Side-chain replacements in a minibinder against a Fusobacterium Smr domain-containing protein

The starting design is a helical minibinder of 91 residues that lays its second and third helices against an Smr domain-containing protein from Fusobacterium. The structures and the effects on binding are all a prediction model's estimates, presumably sensible ones, and none has been measured.

Target sequence: MYNEIDLHNLDFKLALNIFKRKYNKALKRKDKREILIIHGYGANKLGHTPILATNLRVFLSKNKDKLSYRLSINPGVTYVTPIFKLD

Starting binder sequence: MQEKEQKKMLREIVADVKENLKILEKIKKTASPELRKNIIEYMIEFRANIKLMNSMLKAKGTHDDTLIYQIRDDGQEWMRLVYARAKKEAQ

The two are predicted to dock like this:
Amino acid sequence: MYNEIDLHNLDFKLALNIFKRKYNKALKRKDKREILIIHGYGANKLGHTPILATNLRVFLSKNKDKLSYRLSINPGVTYVTPIFKLD
Amino acid sequence: MQEKEQKKMLREIVADVKENLKILEKIKKTASPELRKNIIEYMIEFRANIKLMNSMLKAKGTHDDTLIYQIRDDGQEWMRLVYARAKKEAQ
């Protein structure tokens, strides 16, 4: 059971803004569940960014002082454990 | 990182991903239907990453080192997940 955030087919900048808002909202509510990011895989049909998943995980990697994340065997999703507020 | 050094790393990662695709073809043959679906999805992602890195190789200048490292690390982790699942299925 997870907090789901569906970001598929969004450009990276928009996806990141949505993720940060929902992430911080869950922390404010003291919701301890893992966050399931649904971001898709492969080339984006909209042409905004071919690697939304990878760019999101770059952001997650830069914020390991505030969260942890793990890959799924499903390449279209990533699991995030929120710990501290994101800026 | 210098352009020459970054392009060498990109070529190495592309070669590794291509080898991983060959490995996944073999694992797919004996995988359960669920694992086979996930392997097919991984192969699509790996092919997309090869396409992206080839475009980086053709472009002049350098690209974000952090992105290139993430592509490498994600690929390695996905292979570890597939290996672990395939090993469990074979038991």
């Amino acid at each position: 059971m997870y907090n789901e955030i569906d970001l598929h087919n969004l450009d990276f900048k928009l996806a990141l803004n949505i993720f940060k808002r929902k992430y911080n909202k869950a922390l404010k509510r003291k919701d301890k569940r893992e966050i399931l990011i649904i971001h898709g895989y492969g080339a984006n049909k909209l042409g905004h960014t071919p690697i939304l998943a990878t760019n999101l995980r770059v952001f997650l990697s830069k914020n390991k002082d505030k969260l942890s994340y793990r890959l799924s065997i499903n390449p279209g999703v990533t699991y995030v454990t929120p710990i501290f507020k994101l800026d | 990182m210098q352009e020459k050094e970054q392009k060498k790393m990109l070529r190495e990662i592309v070669a590794d991903v291509k080898e991983n695709l060959k490995i996944l073809e073999k694992i797919k043959k004996t995988a359960s239907p669920e694992l086979r679906k996930n392997i097919i999805e991984y192969m699509i992602e790996f092919r997309a990453n090869i396409k992206l890195m080839n475009s980086m190789l053709k472009a002049k200048g350098t690209h974000d080192d952090t992105l290139i490292y993430q592509i490498r690390d994600d690929g390695q982790e996905w292979m570890r997940l597939v290996y672990a699942r395939a090993k469990k299925e074979a038991q």

Helix 2 of the binder lies along target loops. Its N38 and Y42 rest on target I73, and Y42 also touches target P75 and hydrogen bonds to the backbone of target S72. Binder E41, I44, E45 and A48 gather around target Y41 and G42. On helix 3, T66, L67 and Q70 meet the target helix bearing T54, R57 and V58. Further along, binder D74 forms a salt bridge with target R57 and joins E77 and L81 around target L71.

Each candidate is made from the best design so far, called the parent, and is compared with it. Replacement positions always refer to the binder.

The first candidate has L to D at position 81, and its predicted binding is far weaker. The leucine, on helix 3, lies against target L71, whereas with aspartate the model cannot place the binder with confidence. A short, charged side chain is probably a poor partner for that hydrophobic surface.

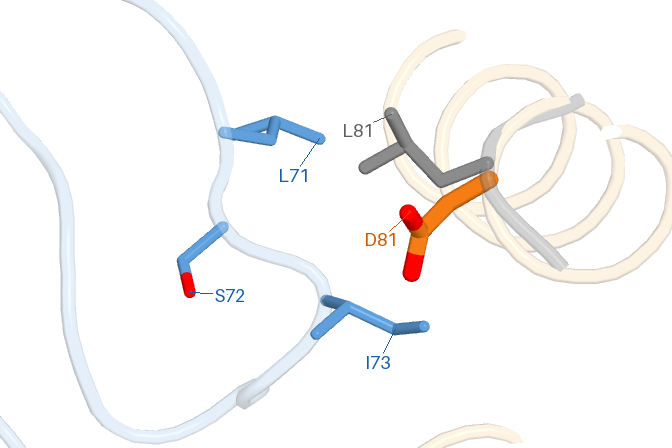
L to D at position 81, laid onto the parent's pose, with the old side chain gray, the new one orange and target L71, S72 and I73 blue. The close-ups each come from a single predicted structure, whose polar contacts are dashed; the description keeps to bonds found in a majority of the models.

With W to Q at position 78, the design is much less likely to bind, by the model. This helix 3 tryptophan only grazes target L71 and S72, yet the glutamine version has no dependable bound arrangement. Such light contacts do not explain so large a loss, though the ring may help support neighboring side chains.

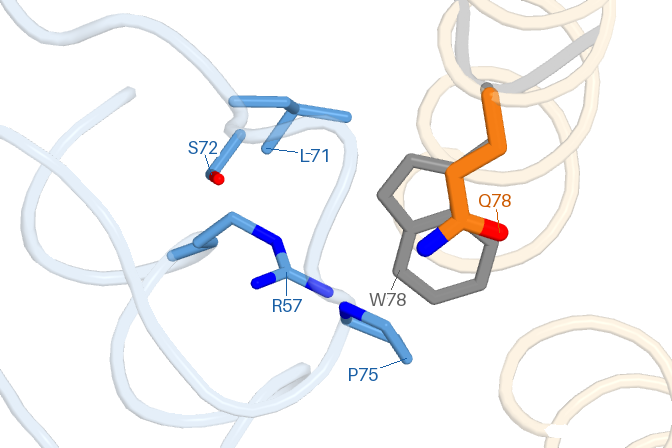
W to Q at position 78, overlaid on the parent's pose near target R57, L71, S72 and P75.

Combining L to P at position 67 with I to V at position 71 gives a candidate far inferior by the score. Binder L67 sits against target T54, while the proline only brushes T54 and V58. Position 71 stays at the fringe of target T54 with either residue. Proline lacks a backbone amide hydrogen and may distort the start of helix 3, but its effect cannot be separated from the valine's.

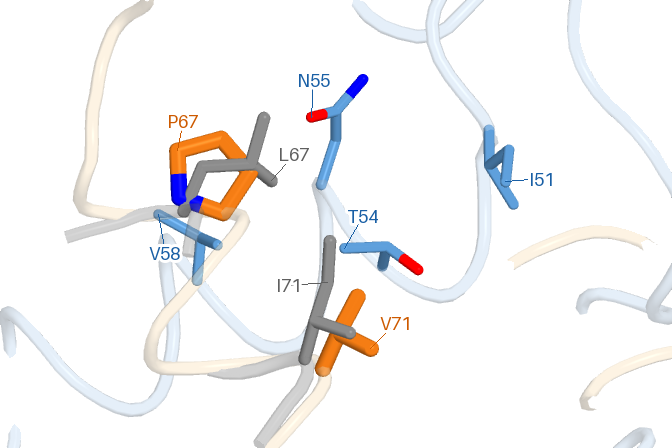
L to P at position 67 and I to V at position 71, with target I51, T54, N55 and V58.

The next candidate carries Y to W at position 42 and L to T at position 81. Predicted binding is much weaker. In the parent these positions cover target L71, I73 and P75 and bond to the backbone of S72, but the candidate yields no reliable complex. A larger ring could crowd the target loop, and threonine offers less hydrophobic surface than leucine, so either or both may be responsible.

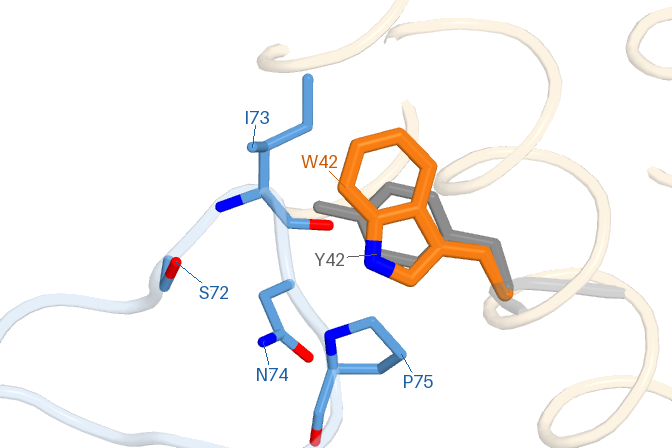
Y to W at position 42, set on the parent's pose beside target S72, I73, N74 and P75.

E to I at position 41 is inferior by the score. On helix 2, isoleucine meets target Y41 and P75 just as glutamate does. The differences lie elsewhere: binder N38, I44 and A48 lose their contacts with target I73, Y41 and G42 respectively, while binder W78 gains one with target R57. The branched side chain may shift how helix 2 sits on the loops.

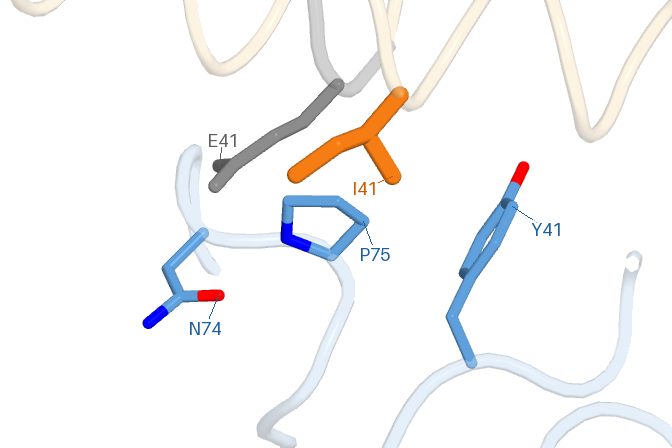
E to I at position 41, with target Y41, N74 and P75.

Pairing L to T at position 67 with Q to N at position 70 makes binding far less likely, by the model. Both original residues touch target T54, and Q70 also lies across target R57 and V58 while hydrogen bonding to S61 and Y69. The new pair gives no trustworthy placement. Two shorter polar side chains may cover this target helix poorly, although their separate effects are unknown.

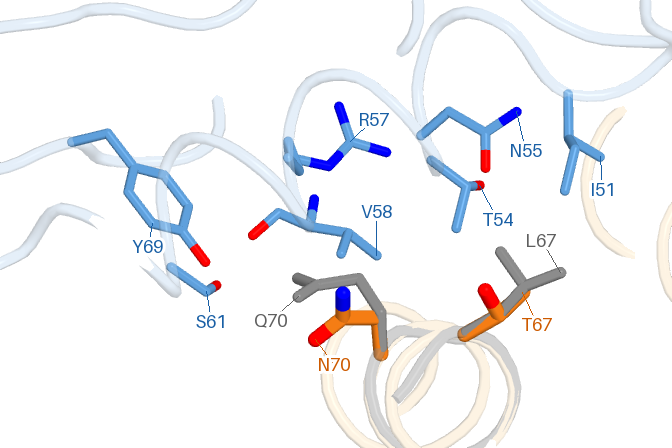
L to T at position 67 and Q to N at position 70, overlaid on the parent's pose by target T54, R57, V58, S61 and Y69.

For W to Y at position 78, predicted binding is far weaker. Tryptophan's glancing contact with target L71 and S72 gives way to a complex the model is unsure of. Since tyrosine fares badly as glutamine does, an aromatic ring alone seems insufficient, and the size or shape of the indole may matter.

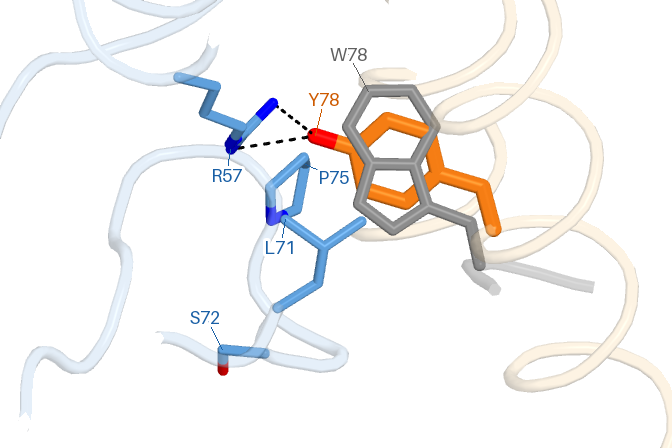
W to Y at position 78, with target R57, L71, S72 and P75.

A candidate with D to E at position 74 is greatly inferior by the score. Aspartate pairs with target R57 and nestles against target L71, but with glutamate no convincing pose emerges. The charge is the same, which suggests that this spot on helix 3 is sensitive to side-chain length.

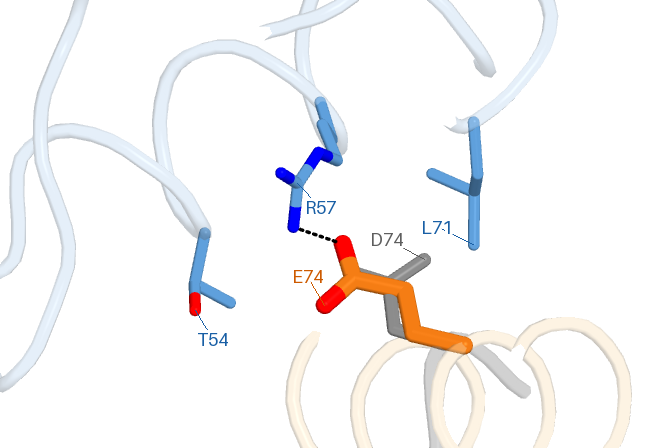
D to E at position 74, with target T54, R57 and L71.

Q to Y at position 70 leaves the design much less likely to bind, by the model. Glutamine fits against the target helix and reaches target S61 and Y69, while the tyrosine version cannot be positioned with any certainty. A large, rigid ring is plausibly too much for the space beside target R57 and V58.

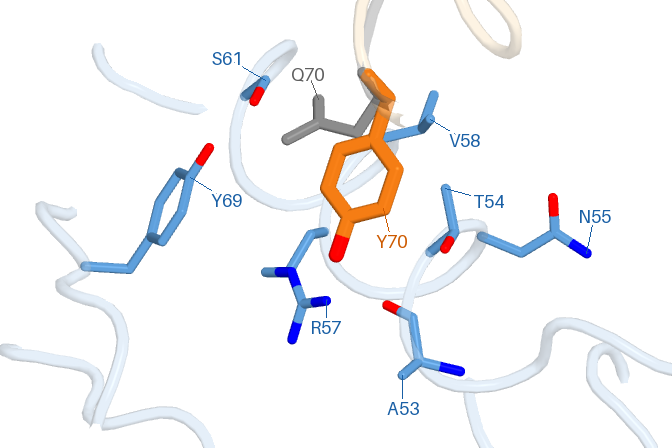
Q to Y at position 70, laid onto the parent's pose among target T54, R57, V58, S61 and Y69.

After D to S at position 74, predicted binding is much weaker. Serine loses the salt bridge to target R57 and hardly reaches target L71. Binder L67 and Q70 also come away from target T54, and binder E45 from target Y41. Taken with the glutamate result, this suggests that the position needs both a negative charge and aspartate's length.

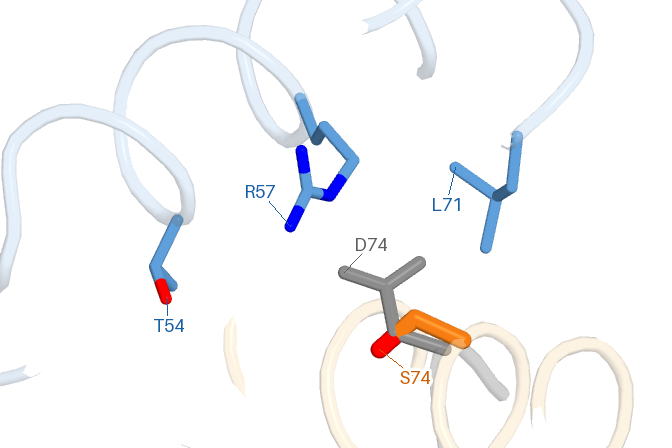
D to S at position 74, with target T54, R57 and L71.

Two replacements on helix 2, N to I at position 38 and N to T at position 49, are together far inferior by the score. In the parent, N38 leans on target I73 and N49 just reaches target T54. The model finds no secure fit for the candidate. Both new residues branch close to the backbone, which helices tend to disfavor, but the contacts do not identify a cause.

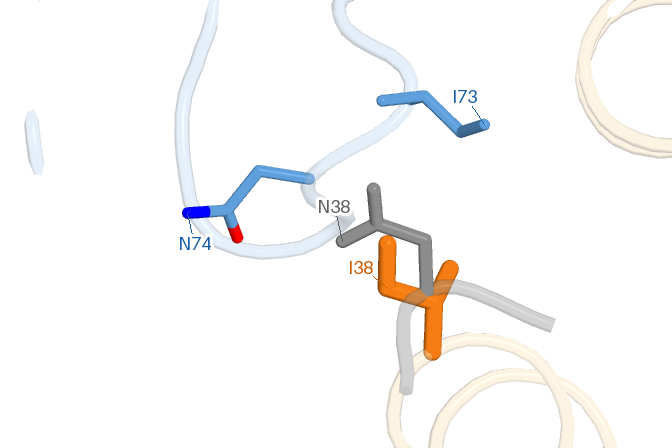
N to I at position 38, with target I73 and N74.

With E to G at position 41 and Q to V at position 70, predicted binding is stronger. Glycine retains only a trace of the contact with target Y41 and P75. Valine keeps the packing against target R57 and V58 but gives up T54 and the hydrogen bonds to S61 and Y69. Elsewhere, binder D64 gains a salt bridge with target K62, binder N38 reaches target P75, binder L67 moves from target T54 to V58, and binder A48 leaves target G42. Smaller side chains may let the helices settle differently, though neither replacement can be credited alone. Both are carried forward in the new parent.

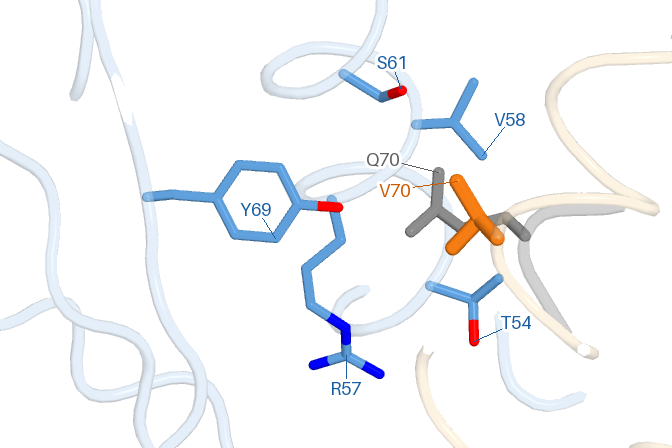
Q to V at position 70, with target T54, R57, V58, S61 and Y69.

On this parent, L to K at position 52 with L to V at position 81 makes binding far less likely, by the model. Here L52 has no consistent partner, and L81 only skims target L71, S72 and I73. Lysine now lies against target I51 and valine against target I73, but binder N38 loses target P75, and binder W78 loses a hydrogen bond that it makes in the parent to the backbone of target S72. The local gains may come at the cost of the wider fit along that loop.

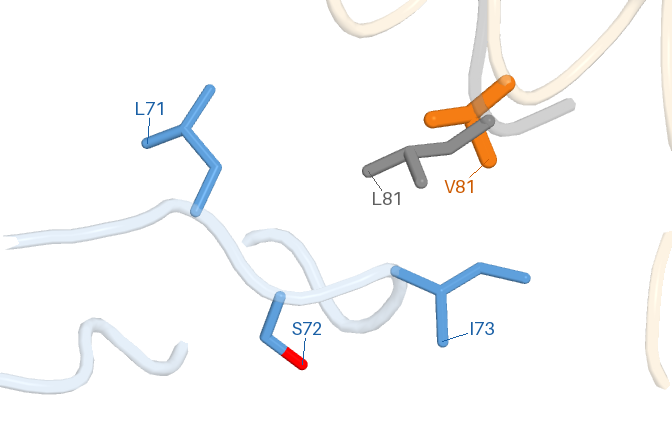
L to V at position 81, with target L71, S72 and I73.

Y to G at position 42 is far superior by the score. The parent's tyrosine covers target I73 and P75 and bonds to the I73 backbone, whereas glycine scarcely meets P75. Other helix 2 residues take up contacts: L35 with target I73, E45 with target I51, and N49 through a hydrogen bond to target T54. Binder E45 gives up its bond to the backbone of target G42, and binder D74 and W78 no longer press on target R57. Removing the ring probably lets helix 2 seat better overall, so a side chain with good contacts of its own can still be an obstacle. This candidate becomes the parent.

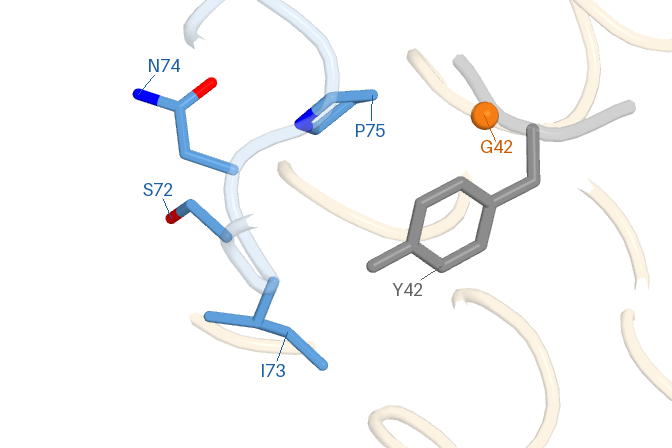
Y to G at position 42, with target S72, I73, N74 and P75.

When S to Q at position 55 accompanies V to L at position 70, predicted binding is weaker. Serine on helix 2 touches target H48, while glutamine finds no lasting partner. Leucine adds target T54 to valine's contacts with R57 and V58, but binder T66 loses target V58. The longer side chain may nudge helix 3 outward, or the loss at target H48 may matter more.

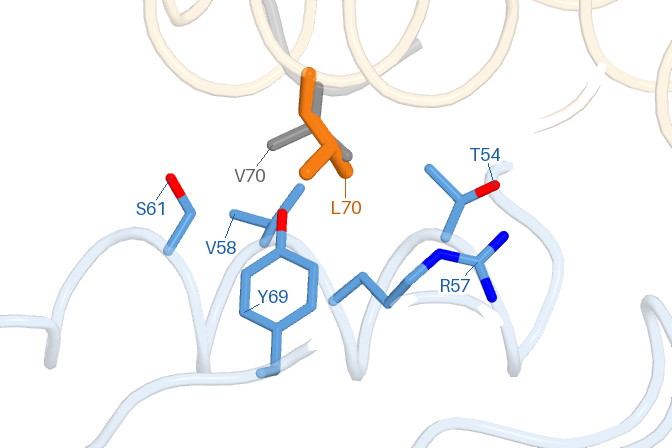
V to L at position 70, with target T54, R57, V58, S61 and Y69.

K to H at position 51 leaves predicted binding essentially unchanged. Lysine, on helix 2, only grazes target G47, and histidine rests against both target L46 and G47. The added contact brings no evident benefit, so the parent keeps its lysine.

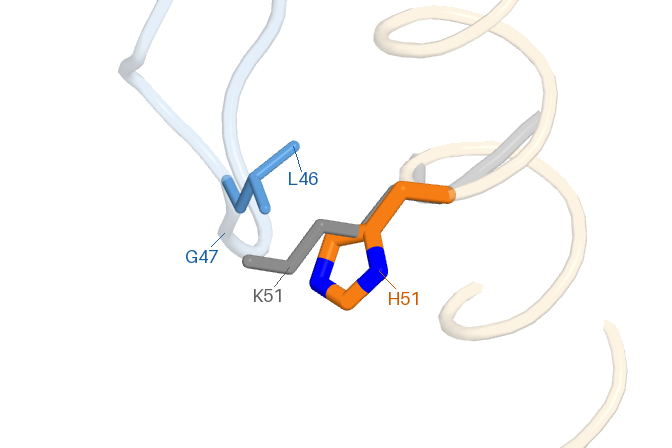
K to H at position 51, with target L46 and G47.

The best design overall carries E to G at position 41, Y to G at position 42 and Q to V at position 70. Its predicted binding is far stronger than that of the starting design, and the model is confident of its interface.

Final binder sequence: MQEKEQKKMLREIVADVKENLKILEKIKKTASPELRKNIIGGMIEFRANIKLMNSMLKAKGTHDDTLIYVIRDDGQEWMRLVYARAKKEAQ

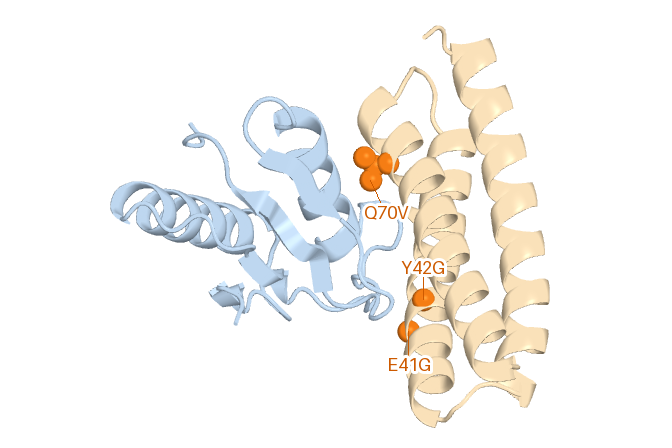
The whole final complex, with the target pale blue, the binder pale orange and the side chains that differ from the start as orange spheres.

Against this target, the predictions favor a binder that covers the hydrophobic stretch of target L71, I73 and P75. Binder L35, N38, E77, W78, L81 and V82 do this in the final design, with W78 also bonding to the backbone of target I73. Single replacements argue most clearly for tryptophan at 78, for leucine over an acidic residue at 81, and for aspartate at 74, which pairs with target R57 and hydrogen bonds to target Y69. Further polar links run from binder E45 to target R57, binder N49 to target T54 and binder D64 to target K62, while binder L52 and S55 cover the loop around target H48.

The predictions also favor little bulk at a few positions. Glycine at 42 has direct support, whereas glycine at 41 and a compact valine at 70, facing target R57 and V58, are supported only as a pair. They disfavor isoleucine at 41, tyrosine at 70, a longer or uncharged residue at 74, and glutamine or tyrosine at 78. Proline or threonine at 67, leucine at 70 and threonine or valine at 81 also look best avoided, although each appears only alongside another replacement.